# Substitutions in an antibody Fv against a VOC family protein

The target is a VOC family protein from a Chloroflexota bacterium: MPDTQPVPEGYATITPYLVVTDAPAYLDFLANAFDAVERMRMEMPDGEIGHAEVEIGDSVVMVSDATPPEFPPTIAQMHVYVEDVDSTFVVAVKAGATAVADPEDQPYGDRIARIVDPSGNRWSIATHIEDVDMDELARQMAEGEEG

The starting Fv, numbered sequentially along each chain, is: VH: EVQLVESGGGLIQPGGSLRLSCAASGLTLSYYRMSWVRQAPGKGLEWVSVIYAGGVTEYADSVKGRFTISRDNSKNTLYLQMNSLRAEDTAVYYCARLDLEESSWGQGTLVTVSS VL: DIQMTQSPSSLSASVGDRVTITCQASQDIYTILNWYQQKPGKAPKLLIYDADNLQTGVPSRFSGSGSGTDFTFTISSLQPEDIATYYCQQLYRLPFTFGQGTRLEIK

The two are predicted to dock like this:
Amino acid sequence: MPDTQPVPEGYATITPYLVVTDAPAYLDFLANAFDAVERMRMEMPDGEIGHAEVEIGDSVVMVSDATPPEFPPTIAQMHVYVEDVDSTFVVAVKAGATAVADPEDQPYGDRIARIVDPSGNRWSIATHIEDVDMDELARQMAEGEEG
Amino acid sequence: EVQLVESGGGLIQPGGSLRLSCAASGLTLSYYRMSWVRQAPGKGLEWVSVIYAGGVTEYADSVKGRFTISRDNSKNTLYLQMNSLRAEDTAVYYCARLDLEESSWGQGTLVTVSS
Amino acid sequence: DIQMTQSPSSLSASVGDRVTITCQASQDIYTILNWYQQKPGKAPKLLIYDADNLQTGVPSRFSGSGSGTDFTFTISSLQPEDIATYYCQQLYRLPFTFGQGTRLEIK
């Protein structure tokens, strides 16, 4: 008989769980902004989302409707790597996000934009554009501060 | 029909405080990011503050540290607490839903800051 | 902050005229721009969203175009009820800045 795995197949050890107001609309935002593909959705009799899961690239994100006071909306800070930050950023803003920082190259080799999504969760959206030696960068930054 | 009704405006001296309210019907405030927008007499529109659906808040630099946006979901009411008021805060204050494809506005409440 | 510059500040035109108002953003805002109509003593009303989409219930004589930094609002045939101040607003990033407004009058 197959062994039961402690981390089930198709999941990572850590999975973000976002609790939001109006989870159906938030799932639409994730689909539109990040090409999230819905894996499952469990609706309660009143139409609220008890549990939902989407895939963004190789990662699973869990979503549910807030049920205060027991389960208030969460505030998350998410970092997502995408193929093209410039296009994803625009799509996210048109899908209802607010731009915080335009796409810009960083000294650590990522091109990064920042948004706030319709629920108020913060996202950094990045494309890795250069492999940088982080120890060398840290030394250079320390020498610059001394100068 | 969406209705947003502001109240709490009035005449106040510089350094004073006021709390504005915005009662909503036909729209559940906790589902949307909600803003305050002001308009000085005879002048243009100025965005003041936003509260996101999840409760995160942001402010224009001109009011940051003095104004606080908040929401009471059980009363479906948006608030703007205004402290340390200045003459340049004199305006009609609108509560508004400002989304790319939708907007809803109240009719505004006048705040006059004068000695 | 993103500055929104409208032109002209005021405009006088006859009934039936084509009216054009422009809005320039100080940086690229893609198409994330709305146009509002405000009549005296009233709240603003959304007419055009996302640069070129007509809001439900808005007459087809209103239109918008543009992307990036340069945007245009047009009334194809001015009607008496179109007398108002018109504002553009970017919703791209905080603060959500408005243009200074264009006051439209009938000659």

Every structure and binding outcome here is a computed prediction, and none comes from an experiment.

## 1. VH 31 and VL 30

The first mutant combines Y to N at VH position 31 with Y to L at VL position 30, and the modelled interaction gets much weaker. In the starting parent sequence, VH Y31 rests against target T21 and D22, and VL Y30 against target V90. The mutant cannot be placed reliably, so the loss of either ring could be responsible.

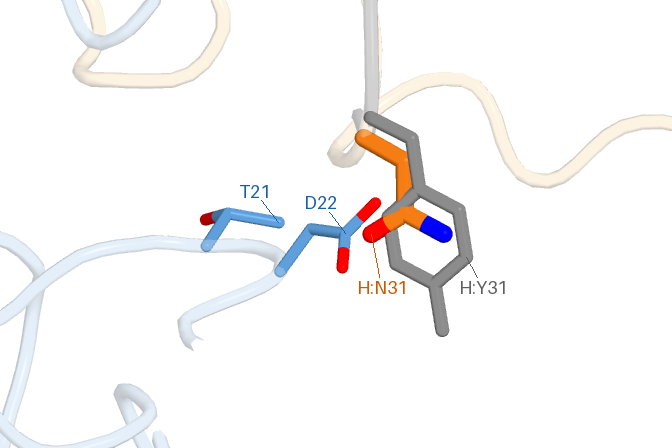
Y to N at VH position 31, with the old side chain gray, the new one orange, and target T21 and D22 blue. In every panel, a dashed line is a polar contact in that particular model; the text follows the consensus of the predictions, so the two can differ.

## 2. VL 31 and VL 32

With T to E at VL position 31 and I to S at VL position 32, the modelled interaction weakens sharply. VL T31 hydrogen-bonds to target K94, while VL I32 lies against target V93 and K94. No dependable structure emerges, but serine plausibly offers too little nonpolar surface, and glutamate may fit poorly despite its complementary charge.

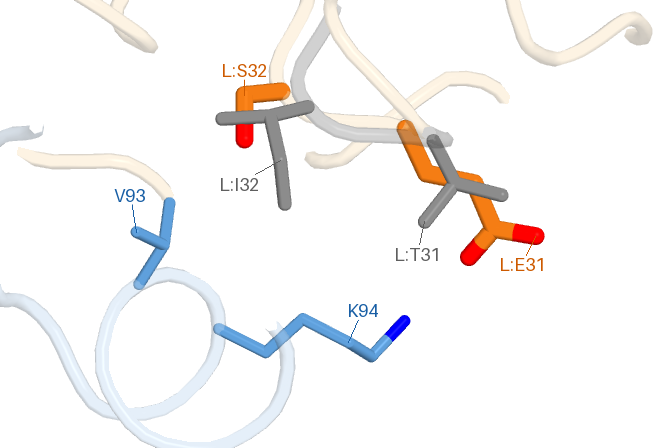
T to E at VL position 31 and I to S at VL position 32, beside target V93 and K94.

## 3. VH 31 and VL 27

Y to L at VH position 31, together with Q to M at VL position 27, makes the modelled interaction far weaker. The mutant's placement is uncertain. VL Q27 only grazes target D102, so losing the VH tyrosine against target T21 and D22 seems the likelier cause, though neither substitution is tested alone.

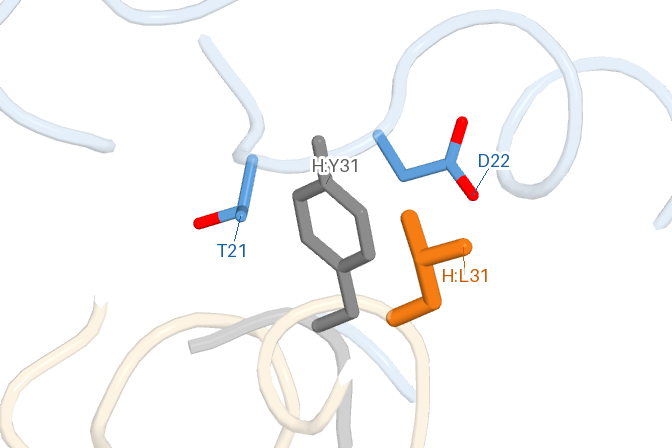
Y to L at VH position 31, near target T21 and D22.

## 4. VH 52 and VL 30

This mutant carries Y to G at VH position 52 and Y to R at VL position 30, and its modelled interaction is much weaker. VH Y52 hydrogen-bonds to target T98 and touches V116 and G120. Glycine may loosen the loop, and arginine may suit the nonpolar target V90 poorly, but there is no trustworthy structure to check against.

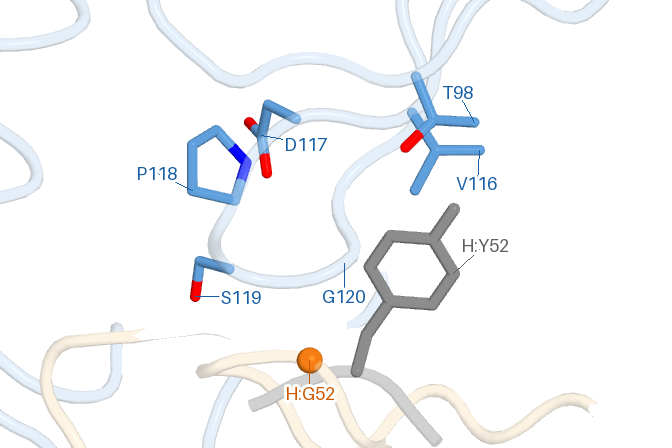
Y to G at VH position 52, with target T98 and V116 through G120.

## 5. VH 56 and VL 92

Pairing V to I at VH position 56 with Y to W at VL position 92 greatly weakens the modelled interaction. VH V56 touches target G120. VL Y92 nestles among target F89, A99 and D102, hydrogen-bonding to D102 and, backbone to backbone, to A99. The new contacts are unresolved, though tryptophan may be too bulky here.

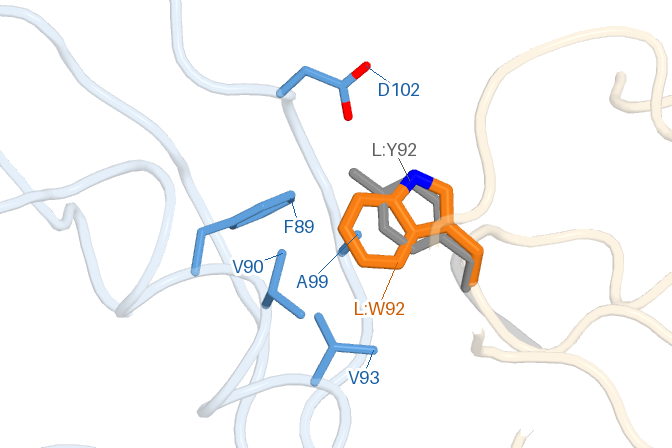
Y to W at VL position 92, among target F89, V93, A99 and D102.

## 6. VH 56 and VL 50

After V to Y at VH position 56 and D to G at VL position 50, the modelled interaction is far weaker, with no convincing arrangement. Glycine cannot make the salt bridge that VL D50 forms with target K94, and tyrosine could crowd target G120, where valine fits. Either might explain the drop.

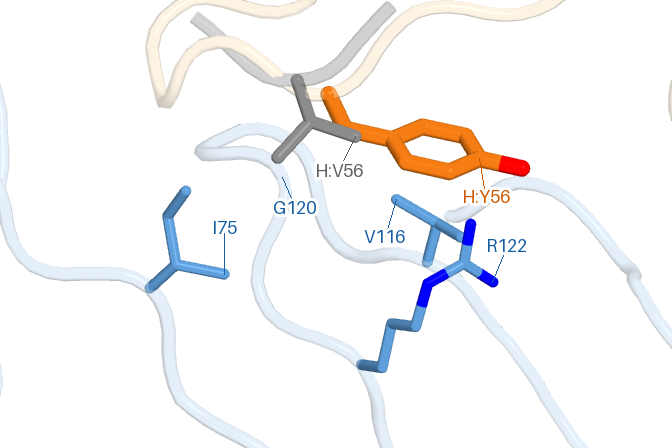
V to Y at VH position 56, overlaid on the parent pose near target I75, V116, G120 and R122.

## 7. VL 96

A single substitution, F to Y at VL position 96, leaves the modelled interaction much weaker. VL F96 sits against target T98, and tyrosine adds only a hydroxyl. The mutant's geometry is uncertain, but that group may lack room or a hydrogen-bond partner. The starting design is still the parent sequence.

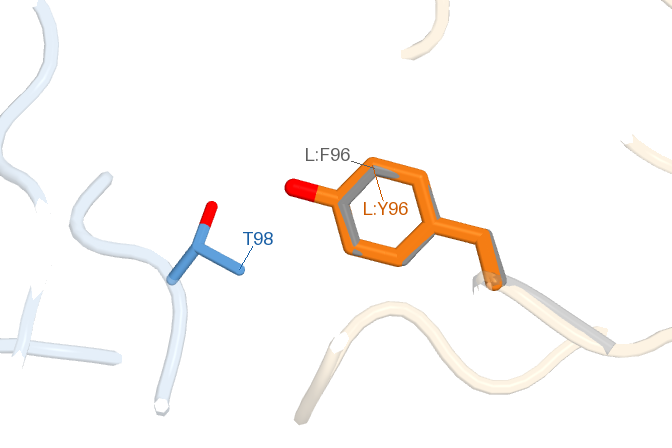
F to Y at VL position 96, overlaid on the parent pose beside target T98.

## 8. VH 31 and VL 93

With Y to K at VH position 31 and R to K at VL position 93, the modelled interaction gets stronger, and both substitutions enter the parent sequence. VH K31 gives up target T21 but stays against D22, whose negative charge may suit lysine better than asparagine or leucine.

VL K93 keeps the contact with target A99 and the salt bridge to D102, but loses arginine's hydrogen bond to the V100 backbone. Meanwhile, VL Q27 gains a hydrogen bond to target D102. Neither substitution can be credited alone.

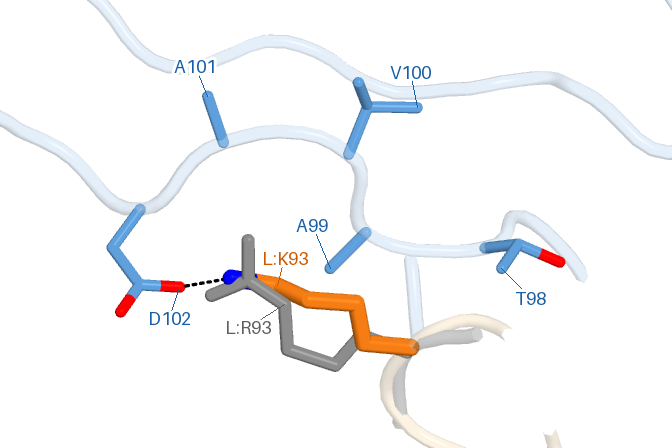
R to K at VL position 93, along target T98 through D102.

## 9. VH 30 and VH 53

S to Y at VH position 30 and A to S at VH position 53 leave the modelled interaction about the same. Both original residues merely brush the target. VH Y30 now leans on target T21, and VH S53 hydrogen-bonds to T21 and the P118 backbone. However, VL Y92 stops packing against target D102, perhaps offsetting these gains. Neither substitution is kept.

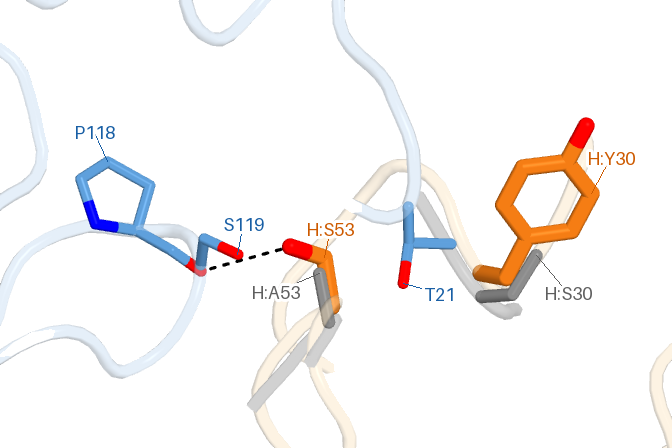
S to Y at VH position 30 and A to S at VH position 53, near target T21, P118 and S119.

## 10. VL 92 and VL 93

Y to L at VL position 92, combined with K to R at VL position 93, strengthens the modelled interaction. Leucine gives up tyrosine's contacts with target D102, but keeps F89 and A99, including the backbone hydrogen bond, and adds V93. Its branched side chain seems well matched to this nonpolar patch.

The restored arginine regains its hydrogen bond to the target V100 backbone. Elsewhere, VH Y52 and A53 engage target P118 and VL Y30 reaches target F89, while VL Q27 loses its bond to target D102. The gain belongs to the pair, and this mutant becomes the parent sequence.

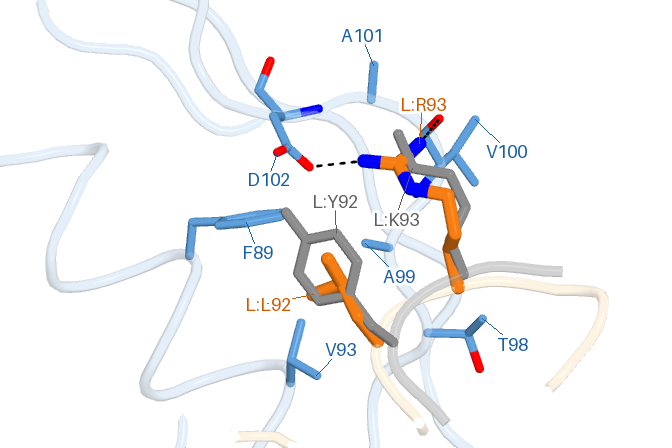
Y to L at VL position 92 and K to R at VL position 93, with target F89, V93 and T98 through D102.

## 11. VH 52

Changing Y to R at VH position 52 makes the modelled interaction far weaker. Tyrosine contacts target T98, V116, P118 and G120, whereas arginine lies against target D35 with the Fv docked differently. A long, charged side chain may be hard to accommodate on the original uncharged patch.

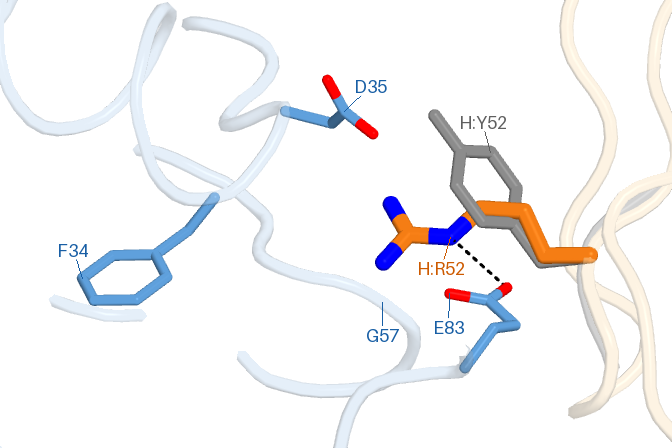
Y to R at VH position 52, with the parent overlaid on the new pose near target F34, D35, G57 and E83.

## 12. VH 56

With V to W at VH position 56, the modelled interaction is essentially unchanged. Valine touches target I75 and G120; tryptophan touches V116 and G120 and hydrogen-bonds to the D117 backbone. In exchange, VH R33 loses its hydrogen bonds to target G96 and T98, and VH Y52 loses target V116. The effects appear to cancel, and the parent sequence keeps valine.

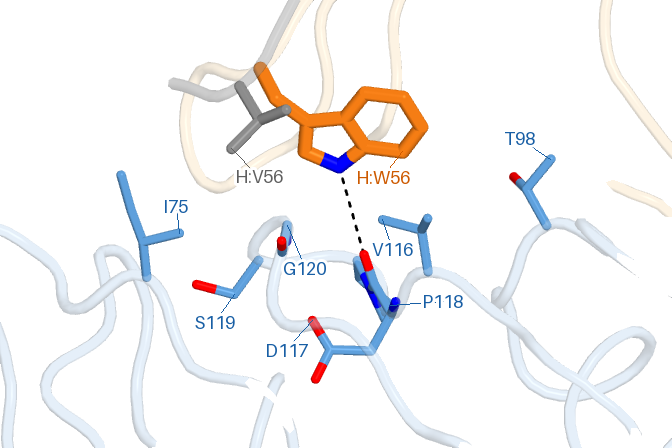
V to W at VH position 56, near target I75, T98 and V116 through G120.

## 13. VL 92

The substitution L to M at VL position 92 weakens the modelled interaction greatly. Methionine retains target F89 and A99 and the backbone hydrogen bond, but loses V93. Leucine's shape may matter, although tyrosine also lacks that packing in earlier parents, so the contacts do not fully explain so large a drop.

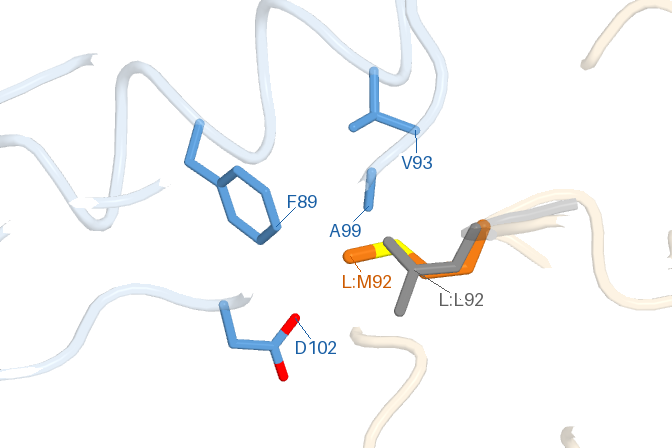
L to M at VL position 92, among target F89, V93, A99 and D102.

## 14. VL 50

D to R at VL position 50 yields a much weaker modelled interaction, and the Fv finds no reliable placement. Aspartate lies against target K94 and forms a salt bridge with it. Arginine probably turns that attraction into repulsion. A need for negative charge here would also fit the glycine in mutant 6.

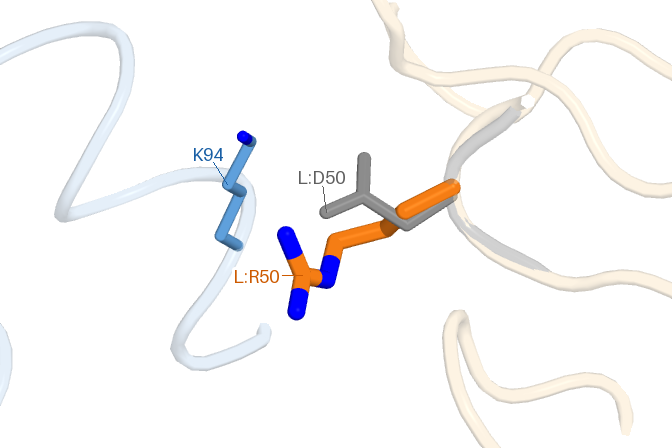
D to R at VL position 50, overlaid on the parent pose beside target K94.

## 15. VH 52

Changing Y to P at VH position 52 makes the modelled interaction stronger, and proline joins the parent sequence. Tyrosine's contacts with target T98, V116, P118 and G120 disappear, and proline makes no lasting contact of its own. VH G54 switches its backbone hydrogen bond from target S119 to P118, while VH A53 loses its bond to P118 and VH R33 its bond to target G96.

These contacts alone do not explain the gain. Proline restricts the backbone and may hold the loop in a useful shape, which the glycine and arginine tried earlier would not enforce.

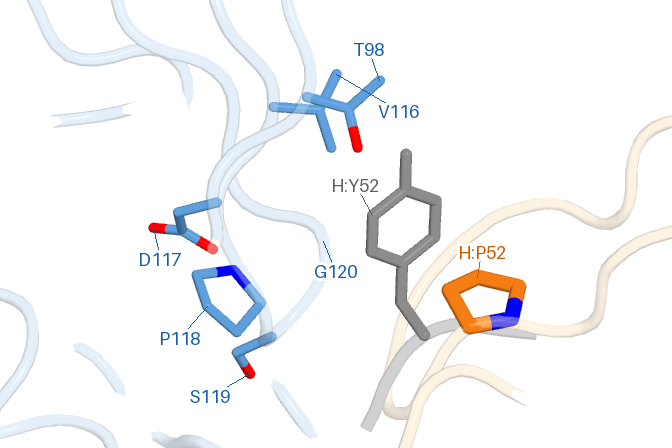
Y to P at VH position 52, with target T98 and V116 through G120.

## 16. VL 94

After L to F at VL position 94, the modelled interaction holds roughly steady. Both side chains rest on target T98, so the larger ring apparently adds little. Leucine stays in the parent sequence.

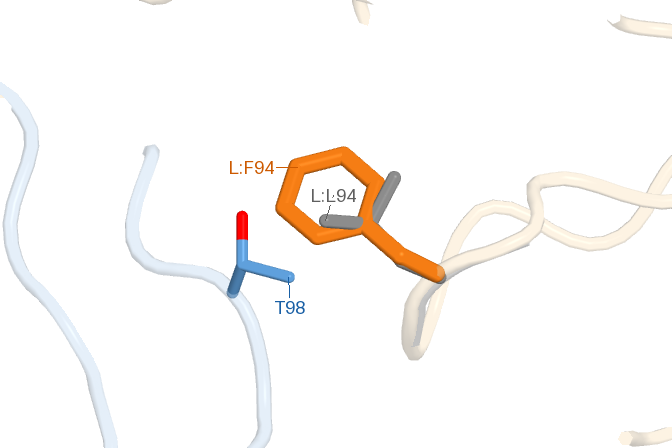
L to F at VL position 94, beside target T98.

## 17. VH 54 and VL 93

Together, G to R at VH position 54 and R to K at VL position 93 make the modelled interaction far weaker. VH R54 touches target P73 and S119 and hydrogen-bonds to the T74 and S119 backbones, but glycine's backbone bond to P118 is gone. VL K93 loses the bond to target V100, and VL F96 leaves target T98. Since VL K93 is tolerated in mutant 8, replacing glycine is the likelier cause, though the surrounding sequence differs.

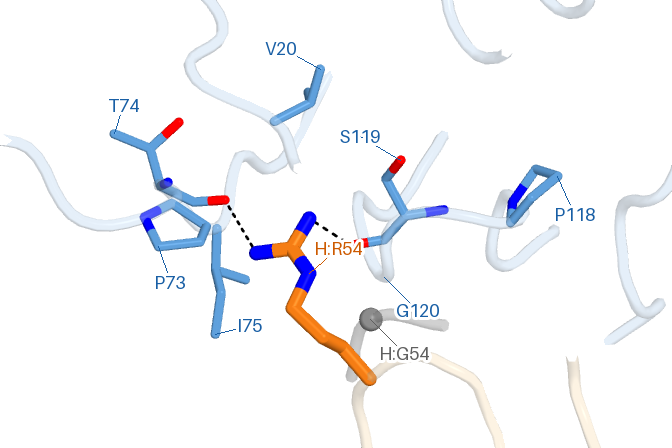
G to R at VH position 54, near target P73, T74, P118 and S119.

## The best design and what the target favors

The best design is mutant 15: VH: EVQLVESGGGLIQPGGSLRLSCAASGLTLSKYRMSWVRQAPGKGLEWVSVIPAGGVTEYADSVKGRFTISRDNSKNTLYLQMNSLRAEDTAVYYCARLDLEESSWGQGTLVTVSS VL: DIQMTQSPSSLSASVGDRVTITCQASQDIYTILNWYQQKPGKAPKLLIYDADNLQTGVPSRFSGSGSGTDFTFTISSLQPEDIATYYCQQLLRLPFTFGQGTRLEIK

It differs from the start by Y to K at VH position 31, Y to P at VH position 52 and Y to L at VL position 92. Its modelled interaction is far stronger than the starting design's, and its interface is predicted with confidence.

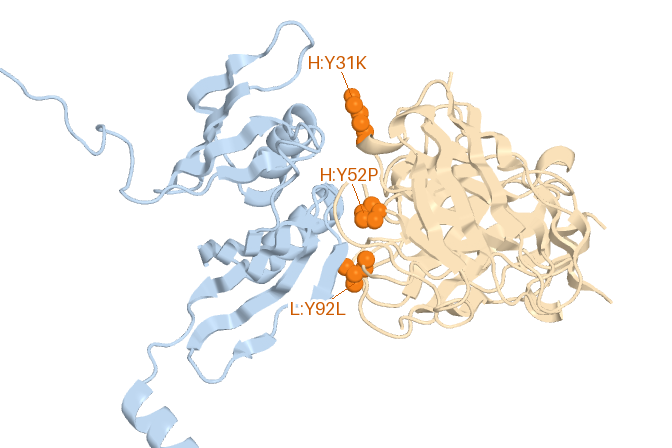
The whole final complex, with the target pale blue, the binder pale orange and the side chains that differ from the start as orange spheres.

The predictions favor an interface carried largely by VL. Target K94 is met by an acid at VL D50, a hydrogen-bonding group at VL T31, and nonpolar side chains at VL I32 and VH L100. The neighboring target F89, V90 and V93 suit the aromatic VL Y30 and the branched VL L92, whose backbone also pairs with target A99. Target D102 takes a salt bridge from VL R93 and a hydrogen bond from VL Y30. Target T98 hydrogen-bonds to VH R33 and is covered by VL F96 and either leucine or phenylalanine at VL position 94.

In VH, the predictions favor lysine at position 31 beside target D22, proline at 52, and glycine at 54 pairing with the target P118 backbone. They disfavor arginine at VL 50 or VH 52, methionine at VL 92 and tyrosine at VL 96. Extra contacts from larger side chains at VH 30, 53 and 56 bring no predicted gain when existing contacts are lost in exchange.